A surface made largely of serines, threonines, alanines, glycines and prolines gives a binder little to grip. That was the problem posed by this site on a DUF302 domain-containing protein from Mycenaceae, where many side chains were small and much of the available chemistry belonged to the backbone. The binder was a nanobody of 118 residues. All structures and changes in binding described here came from a computer model's assessment of predicted interfaces, and none was measured.

The target sequence: MSQKTITAHTLQLVTFRTTLPTSEVISRLDKELGKHTTPGVSGLQQSTSSKENFEAYLNSAAGPSGFLYFNEFNHGAWMQLFSSPSKGVVYVIGNPLIAETMLRHDMQAGLNIPPRLMILEKKDGQGTEVVYHLPSSVIALGDDQSLRDAAEALDRKIEQLVERIAAAV

The starting nanobody: EVQLVESGGGLVQPGGSLRLSCAASGYTFSSAVLGWYRQAPGKGREFVAAIRADGYTNYADSVKGRFTISRDNSKNTVYLQMNSLRAEDTAVYYCAAYTKDGEFKEYWGQGTQVTVSS

Predicted complex (target, then binder):
């Protein structure tokens, strides 16, 4: 029979607000991630020929912040069927070479890797919110300093990405 | 069959320049990620530079400002302009292409030797 344990942790929710429409933020994000201009990562793990080739591809395809496009879930598109007209899409972004810096210390961190980035239309229709869980706050839950340092490096990389895609002007 | 053929390697003095070319046949790489990689004796293969289909370029820190990658889709060719060469740039340089026409594919050339020596 199974045993259940519940452990409470406080996460940090980061929100960036911009006057840019969601379509512009998404366009910039797609370009950052190479969504339409690279093979992405979806098939790479299944066809990896060597560590060297794996690294070569990821270093070649990654965007300015080190991320690739993994997947997306466009909740806004189907929520319209329930008379909820808000736009909202969740992107899954990441890079296995960044993930390895955390997973080598704690495989359980993989629950929150790759990170998710929410692109959300503001309720008043006047711009966009970019929302995400601060990686260190959901990954570095104990006292492992090496894991915390790697997760905080990911914090900075995501913030830099969000600053670029949300920059009005 | 897809083939990548590198050319332009050779012996050059420190501070000199070389231009590598990689011509592709059997596939049109207009949508591919194209790149250059190098392997020095006794070391693993390392990333040098890459260019996406939209023109975005990535460079290893060790070559930024000295090397320039470019592509000519009409000639199905990727180039690496190497300036201000140093002894530590000595390696076999490989061209690679990454495609997703159905499934992910990677293609590698045979390499061209670059030697930077007095």
């Amino acid at each position: 029979m199974s045993q259940k344990t519940i452990t409470a942790h406080t996460l940090q929710l980061v929100t960036f607000r911009t006057t840019l429409p969601t379509s512009e933020v998404i366009s910039r994000l797609d370009k950052e991630l190479g969504k339409h201009t690279t093979p992405g990562v979806s098939g790479l793990q299944q066809s990896t020929s060597s560590k060297e080739n794996f690294e070569a591809y990821l270093n070649s395809a990654a965007g300015p912040s080190g991320f690739l496009y993994f997947n997306e879930f466009n909740h806004g598109a189907w929520m319209q069927l329930f008379s909820s007209p808000s736009k909202g899409v969740v992107y899954v972004i990441g890079n296995p070479l960044i993930a390895e810096t955390m997973l080598r210390h704690d495989m359980q961190a993989g629950l929150n890797i790759p990170p998710r980035l929410m692109i959300l239309e503001k309720k008043d229709g006047q711009g966009t919110e970019v929302v995400y869980h601060l990686p260190s706050s959901v990954i570095a839950l104990g006292d492992d300093q090496s894991l915390r340092d790697a997760a905080e490096a990911l914090d900075r990389k995501i913030e830099q990405l969000v600053e670029r895609i949300a920059a009005a002007v | 069959e897809v083939q990548l053929v590198e050319s332009g390697g050779g012996l050059v003095q420190p501070g000199g320049s070389l231009r590598l070319s990689c011509a592709a046949s059997g596939y049109t790489f207009s949508s591919a990620v194209l790149g250059w990689y190098r392997q020095a004796p006794g070391k693993g293969r390392e990333f040098v530079a890459a260019i996406r289909a939209d023109g975005y370029t990535n460079y290893a820190d060790s070559v930024k400002g000295r090397f320039t990658i470019s592509r000519d889709n009409s000639k199905n060719t990727v180039y690496l302009q190497m300036n201000s060469l140093r002894a530590e740039d000595t390696a076999v340089y490989y061209c690679a292409a990454y495609t997703k026409d159905g499934e992910f594919k990677e293609y590698w050339g045979q390499g061209t030797q670059v030697t930077v020596s007095s």

Residues are numbered sequentially along each chain, without a standard antibody scheme. In the starting model, the nanobody's CDR2 lay along the target's loops around T37 and G63, while CDR3 reached P39, S42 and Y57. Framework residues covered the target helix bearing A56, N59 and S60. Each mutant was built on the best design so far, called the reference, and compared with it. Every swap was in the nanobody.

## Mutant 1: V33->Q and R52->F

Carrying V33->Q in CDR1 and R52->F in CDR2, the nanobody was predicted to attach far less firmly. V33 had rested against the target's T38 and S60, while R52 had touched T38 and hydrogen-bonded to the backbone of K31. The mutant yielded no trustworthy pose. Phenylalanine cannot supply arginine's hydrogen bond, and glutamine brings a polar group into a packed spot, but this pair could not separate the effects. Both swaps were dropped.

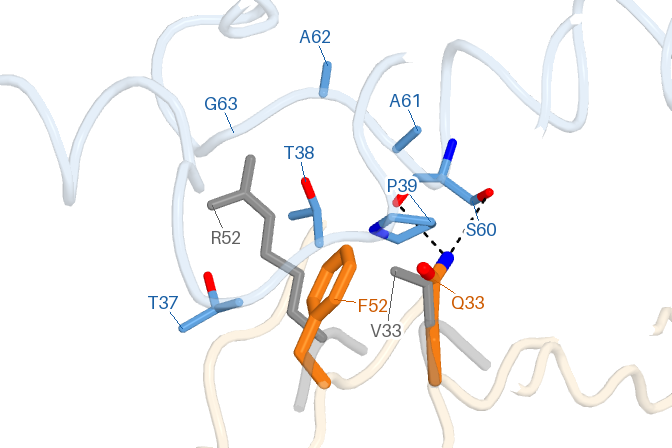
V33->Q and R52->F near the target's T37, T38, S60 and A61, with old side chains gray, new ones orange and target residues blue. The close-ups each come from a single predicted structure, whose polar contacts are dashed; the description keeps to bonds found in a majority of the models.

## Mutant 2: T99->V

Judged against the reference, T99->V in CDR3 improved predicted binding. Threonine had only grazed the target's P39, and valine did the same, so the contacts did not explain the gain. The swap replaces a hydroxyl with a methyl at nearly constant size, which may have suited the loop's own packing. This mutant became the reference.

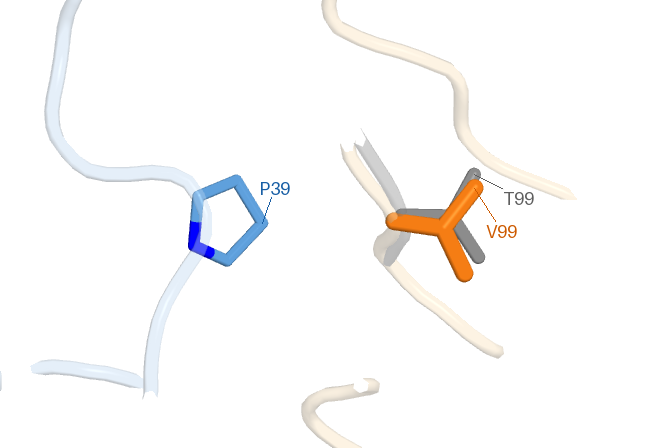
T99->V beside the target's P39.

## Mutant 3: Y56->K

With Y56->K in CDR2, modelled binding appeared greatly diminished. The tyrosine had lain against the target's G63 and P64, and with lysine the model could not place the nanobody reliably. Glycine exposes its backbone and proline offers a ring, a natural resting place for an aromatic face. A flexible, charged chain was probably a poor substitute, and tyrosine stayed.

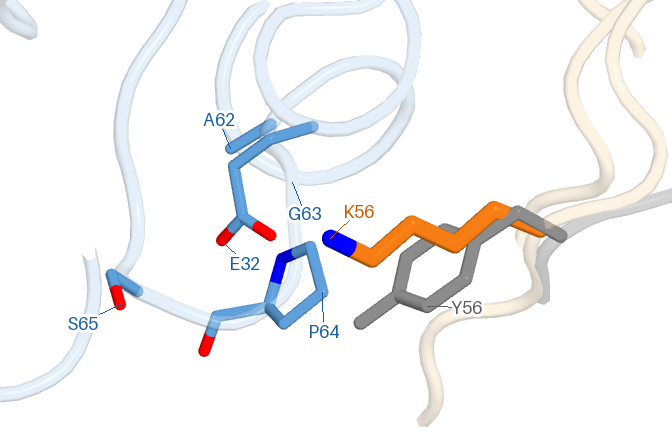
Y56->K laid onto the earlier design's pose, with the target's E32, A62, G63, P64 and S65.

## Mutant 4: Y56->H

A nanobody carrying Y56->H was expected to attach about as firmly as the reference. Histidine covered the target's G63 and P64 just as tyrosine had. This suggested that a smaller flat ring could do the job and that the tyrosine hydroxyl was dispensable. With nothing gained, the reference was unchanged.

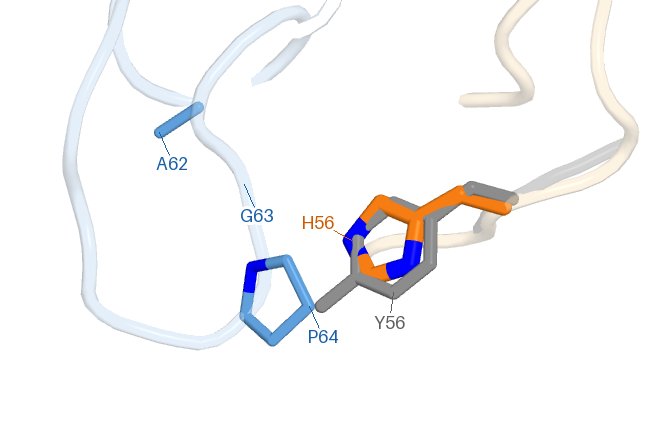
Y56->H with the target's A62, G63 and P64.

## Mutant 5: Y56->G

Relative to the reference, Y56->G weakened computed binding. With no side chain, the position lost its hold on the target's G63 and P64. The nanobody's F47 also left the target's S60, and its N58 lost a hydrogen bond to the S60 backbone, although its K100 picked one up with S42. The ring may therefore have helped to seat its neighbors too. The swap was discarded.

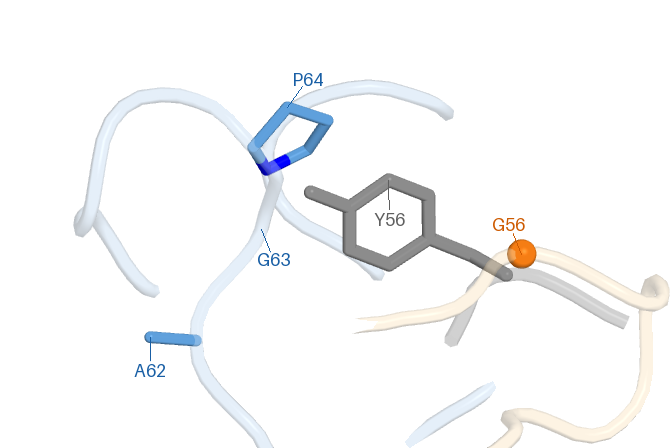
Y56->G with the target's A62, G63 and P64.

## Mutant 6: Y56->F and Y98->R

In the presence of Y56->F and the CDR3 swap Y98->R, predicted binding fell sharply. Y56 had covered the target's G63 and P64, and Y98 had leaned on its Y57, but no credible complex emerged for the mutant. Since phenylalanine keeps a flat ring, the charge introduced beside Y57 was the likelier culprit, though neither swap was tested alone. Neither was kept.

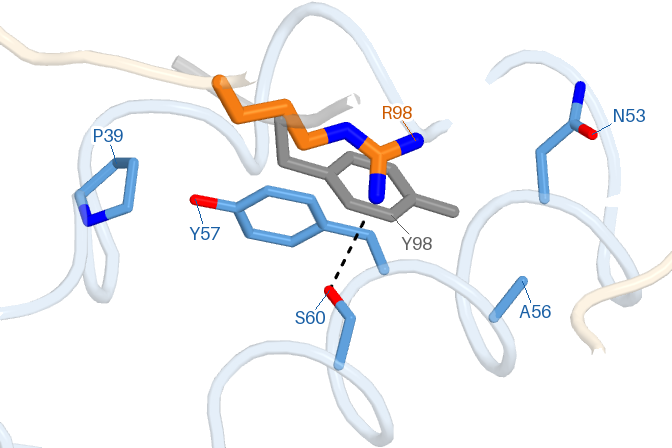
Y98->R among the target's P39, N53, A56, Y57 and S60.

## Mutant 7: Y98->F

With Y98->F, the nanobody was predicted to hold the target more firmly. Phenylalanine kept the contact with the target's Y57 and also reached A56. In the framework, R45 gained a hydrogen bond to the target's N53, and W108 settled against that same residue. Removing the hydroxyl plausibly let a wholly nonpolar ring sit more comfortably on the helix. This became the reference, now carrying V99 and F98.

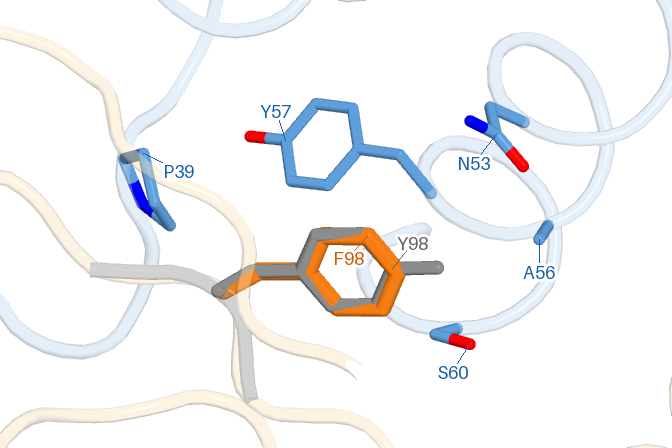
Y98->F among the target's P39, N53, A56, Y57 and S60.

## Mutant 8: Y56->L and K100->M

Set against the new reference, Y56->L with K100->M in CDR3 gave much poorer modelled binding. Y56 had rested on the target's G63 and P64, while K100 had touched P39 and hydrogen-bonded to S42. The mutant's placement was too uncertain to read. Leucine lacks a flat face and methionine lacks lysine's amino group, so either could have contributed. Both were left behind.

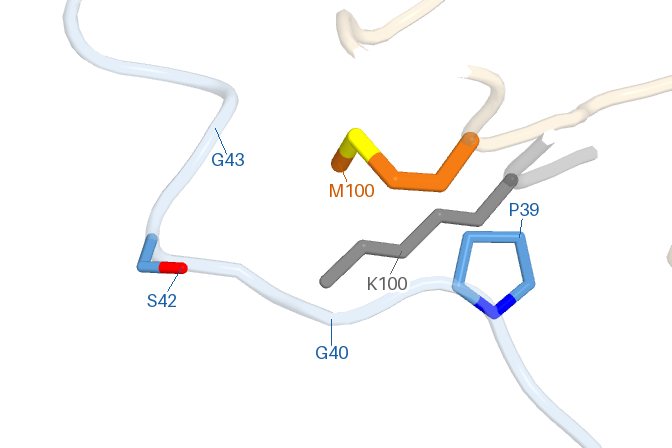
K100->M near the target's P39, G40, S42 and G43.

## Mutant 9: Y56->P

With Y56->P in place, computed binding appeared much weaker. Proline made no lasting contact where tyrosine had met the target's G63 and P64. The nanobody's F47 and N58 lost their contacts with the target's S60, and its R45 lost the hydrogen bond to N53. Proline's ring is puckered and tied to the backbone, so it may have distorted CDR2 as well as vacating the patch. Tyrosine was retained.

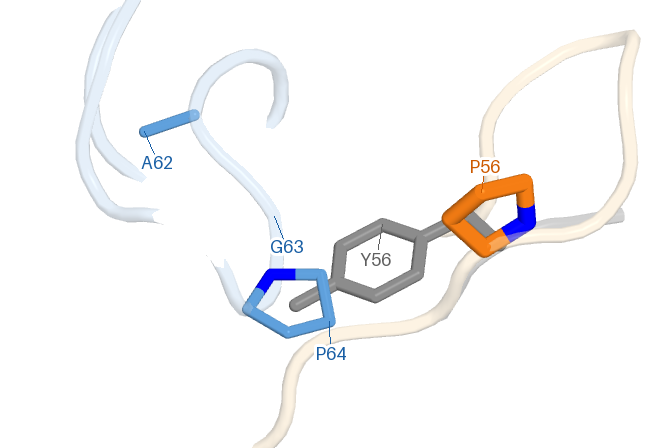
Y56->P with the target's A62, G63 and P64.

## Mutant 10: V33->F

Carrying V33->F, the nanobody was expected to bind with roughly equal firmness. The larger side chain kept valine's contacts with the target's T38 and S60 and added P39, Y57 and A61. Other contacts shifted: the nanobody's Y37, R52 and F98 gained packing, but Y56 left the target's G63, F98 left A56, and N58 lost its bond to the A62 backbone. The gains and losses apparently cancelled, and valine stayed.

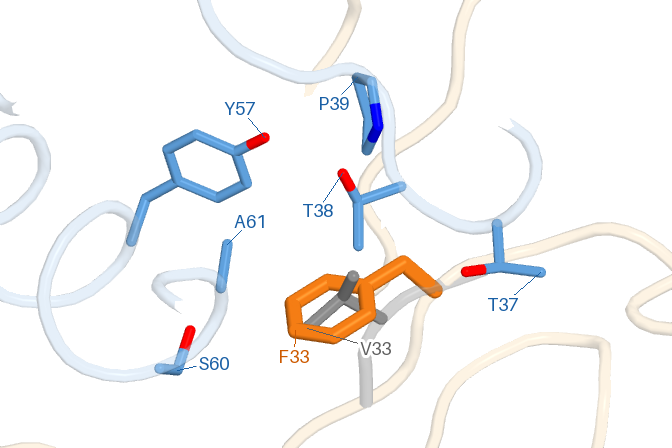
V33->F among the target's T37, T38, P39, Y57, S60 and A61.

## Mutant 11: F104->M

Compared with the reference, F104->M in CDR3 made little difference to predicted binding. Methionine preserved the packing against the target's P39 and Y57, and its backbone hydrogen-bonded to that of S42. The nanobody's A53 gained a backbone bond with the target's T37, and its E103 touched G43, all without net benefit. Nonpolar bulk seemed to matter more here than aromaticity. The swap was not adopted.

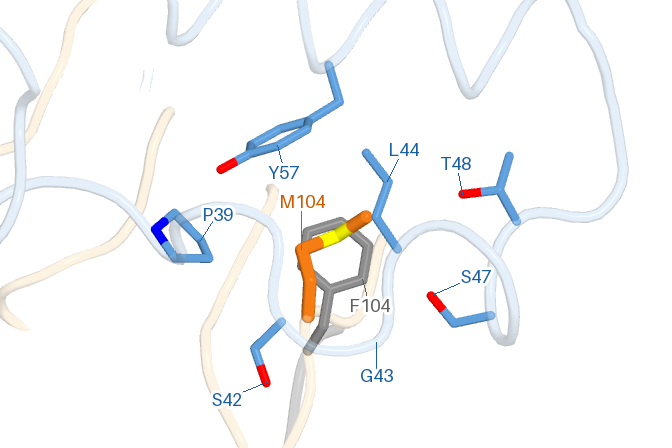
F104->M near the target's P39, S42, L44, S47, T48 and Y57.

## Mutant 12: S31->E and E103->G

In the presence of S31->E in CDR1 and E103->G in CDR3, modelled binding appeared enhanced. Position 31 only brushed the target's T37 before and after, and position 103 had no consistent contact in either form, leaving the gain unexplained. Glycine may have eased the CDR3 turn, or moving a negative charge may have helped, but neither swap could be credited alone. Both joined V99 and F98 in the reference.

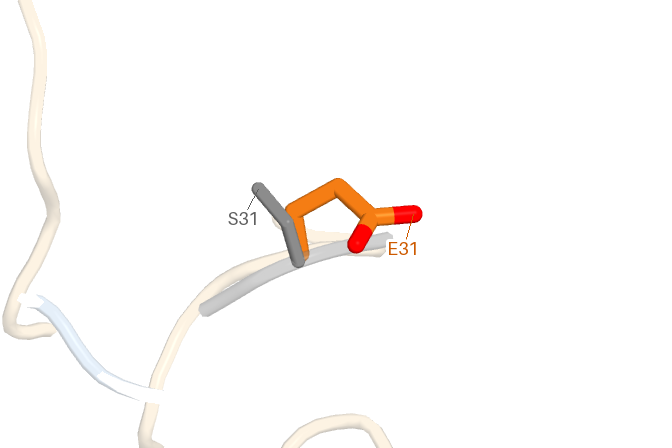
S31->E, with no target residue close enough to be drawn.

## Mutant 13: Y56->S and V99->I

Bearing Y56->S and V99->I, the nanobody was predicted to attach much more loosely, and the model found no dependable pose. Y56 had covered the target's G63 and P64, whereas V99 had merely skimmed P39. Serine's lack of a ring fitted the earlier losses at position 56, although the bulkier isoleucine could also have disturbed CDR3. The reference stood.

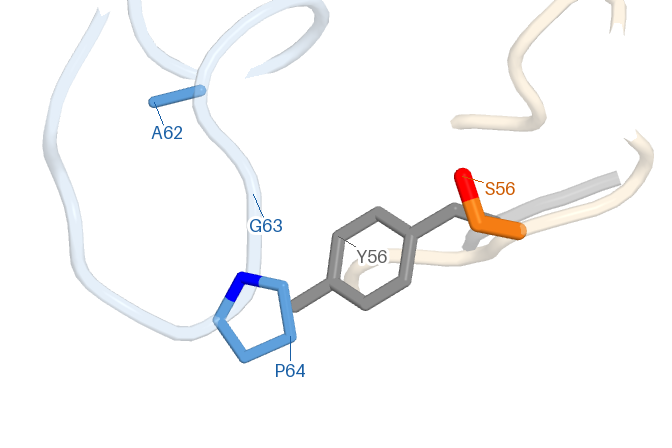
Y56->S with the target's A62, G63 and P64.

## Mutant 14: N58->Q

Judged against the reference, N58->Q in CDR2 greatly reduced computed binding. Asparagine had hydrogen-bonded to the target's backbone at S60 and A62. Glutamine, a methylene longer, kept A62 but exchanged S60 for N59. The nanobody's R52 lost its bond to the A61 backbone, while its Y37 gained one to that of A56. Backbone partners have little freedom to move, so the extra length probably put the network out of register. Asparagine stayed.

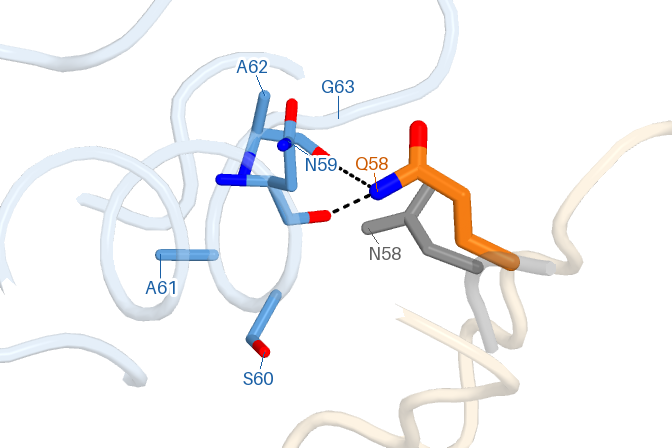
N58->Q beside the target's N59, S60, A61, A62 and G63.

## Mutant 15: R52->F

With R52->F alone, predicted binding appeared severely diminished. In this reference, arginine lay against the target's T38 and A61 and hydrogen-bonded to the backbones of K31 and A61, bridging separate stretches of the chain. Phenylalanine offers bulk but no donors, which likely explained why no convincing pose remained. The swap was dropped, and the result suggested that it could have accounted for the first mutant's loss too.

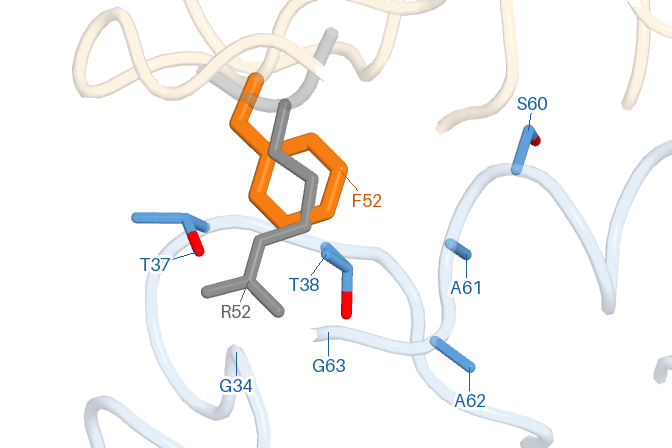
R52->F near the target's G34, T37, T38, S60 and A61.

## Mutant 16: V33->L

Carrying V33->L, the nanobody was expected to attach about as firmly as before. Leucine kept valine's contacts with the target's S60 and A61 but traded T38 for Y57. The nanobody's N58 moved its backbone bonding from S60 and A62 to N59, and R52 met the target's T37 as A53 left it. As with phenylalanine, extra bulk seemed to rearrange the interface without improving it. Valine was kept.

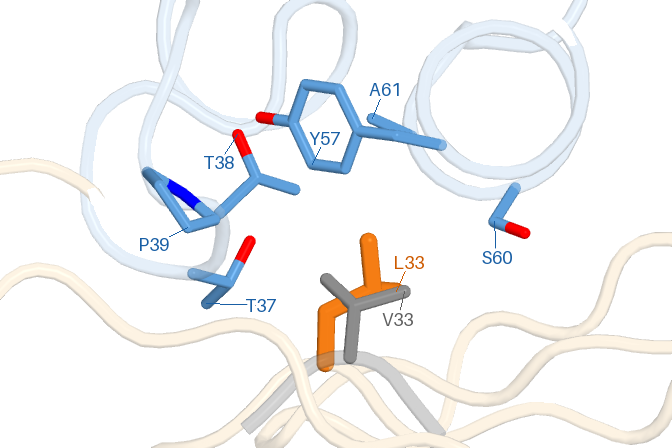
V33->L among the target's T37, T38, P39, Y57, S60 and A61.

## Mutant 17: R52->N and E106->G

Measured against the reference in the model, R52->N with E106->G in CDR3 gave far weaker predicted binding and no reliable pose. Asparagine can donate hydrogen bonds but was probably too short to span the target's K31 and A61 as arginine had. Glycine removed a side chain that had touched the target's T48 and N53 and hydrogen-bonded to the latter. The loss could not be apportioned, and neither swap was kept.

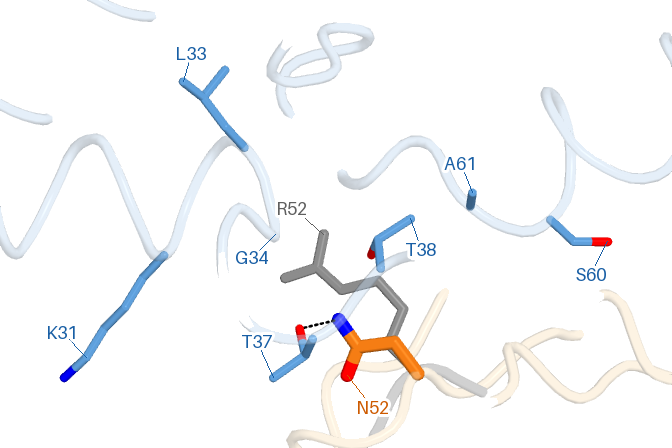
R52->N near the target's K31, G34, T37, T38, S60 and A61.

## The resulting design

The best design overall was mutant 12, carrying S31->E, Y98->F, T99->V and E103->G. It was predicted to bind far better than the starting nanobody, although its modelled interface was only moderately certain.

Its sequence: EVQLVESGGGLVQPGGSLRLSCAASGYTFSEAVLGWYRQAPGKGREFVAAIRADGYTNYADSVKGRFTISRDNSKNTVYLQMNSLRAEDTAVYYCAAFVKDGGFKEYWGQGTQVTVSS

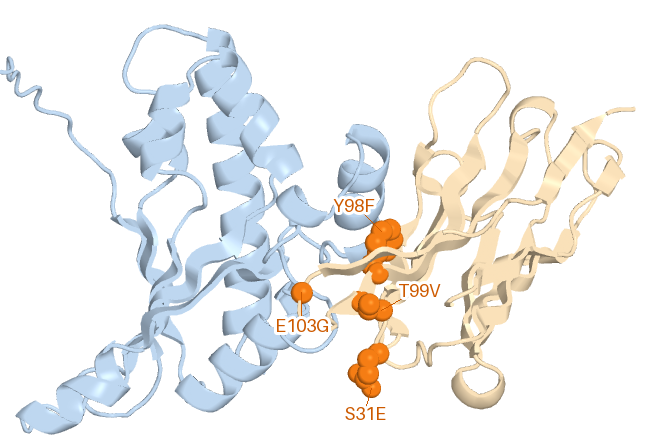
The whole final complex, with the target pale blue, the nanobody pale orange and the side chains that differ from the start as orange spheres.

## What this target wants

The predictions favored a CDR2 that matched the target's exposed backbone. That meant a long donor, arginine, at nanobody position 52 to reach K31 and A61, and the short amide of asparagine at 58 for S60 and A62. Position 56 did best with a flat ring, tyrosine or histidine, over the target's G63 and P64.

Around the target's P39, A56, Y57 and S60, the predictions favored nonpolar side chains on the nanobody: phenylalanine at 98, phenylalanine or methionine at 104, and valine at 33, where larger hydrophobes were tolerated without benefit. The nanobody's Y37, F47 and W108 covered the helix, and its R45 and E106 hydrogen-bonded to N53, though none of these was varied alone. At the interface's edge, V99 and the pairing of E31 with G103 were favored for reasons the contacts did not reveal.

The model argued against losing the arginine at 52, lengthening the amide at 58, or putting lysine, glycine or proline at 56. A charge at 98 was also suspect, though seen only alongside another swap. On this site, extra contacts alone did not improve predicted binding, and the right reach and shape seemed to matter more.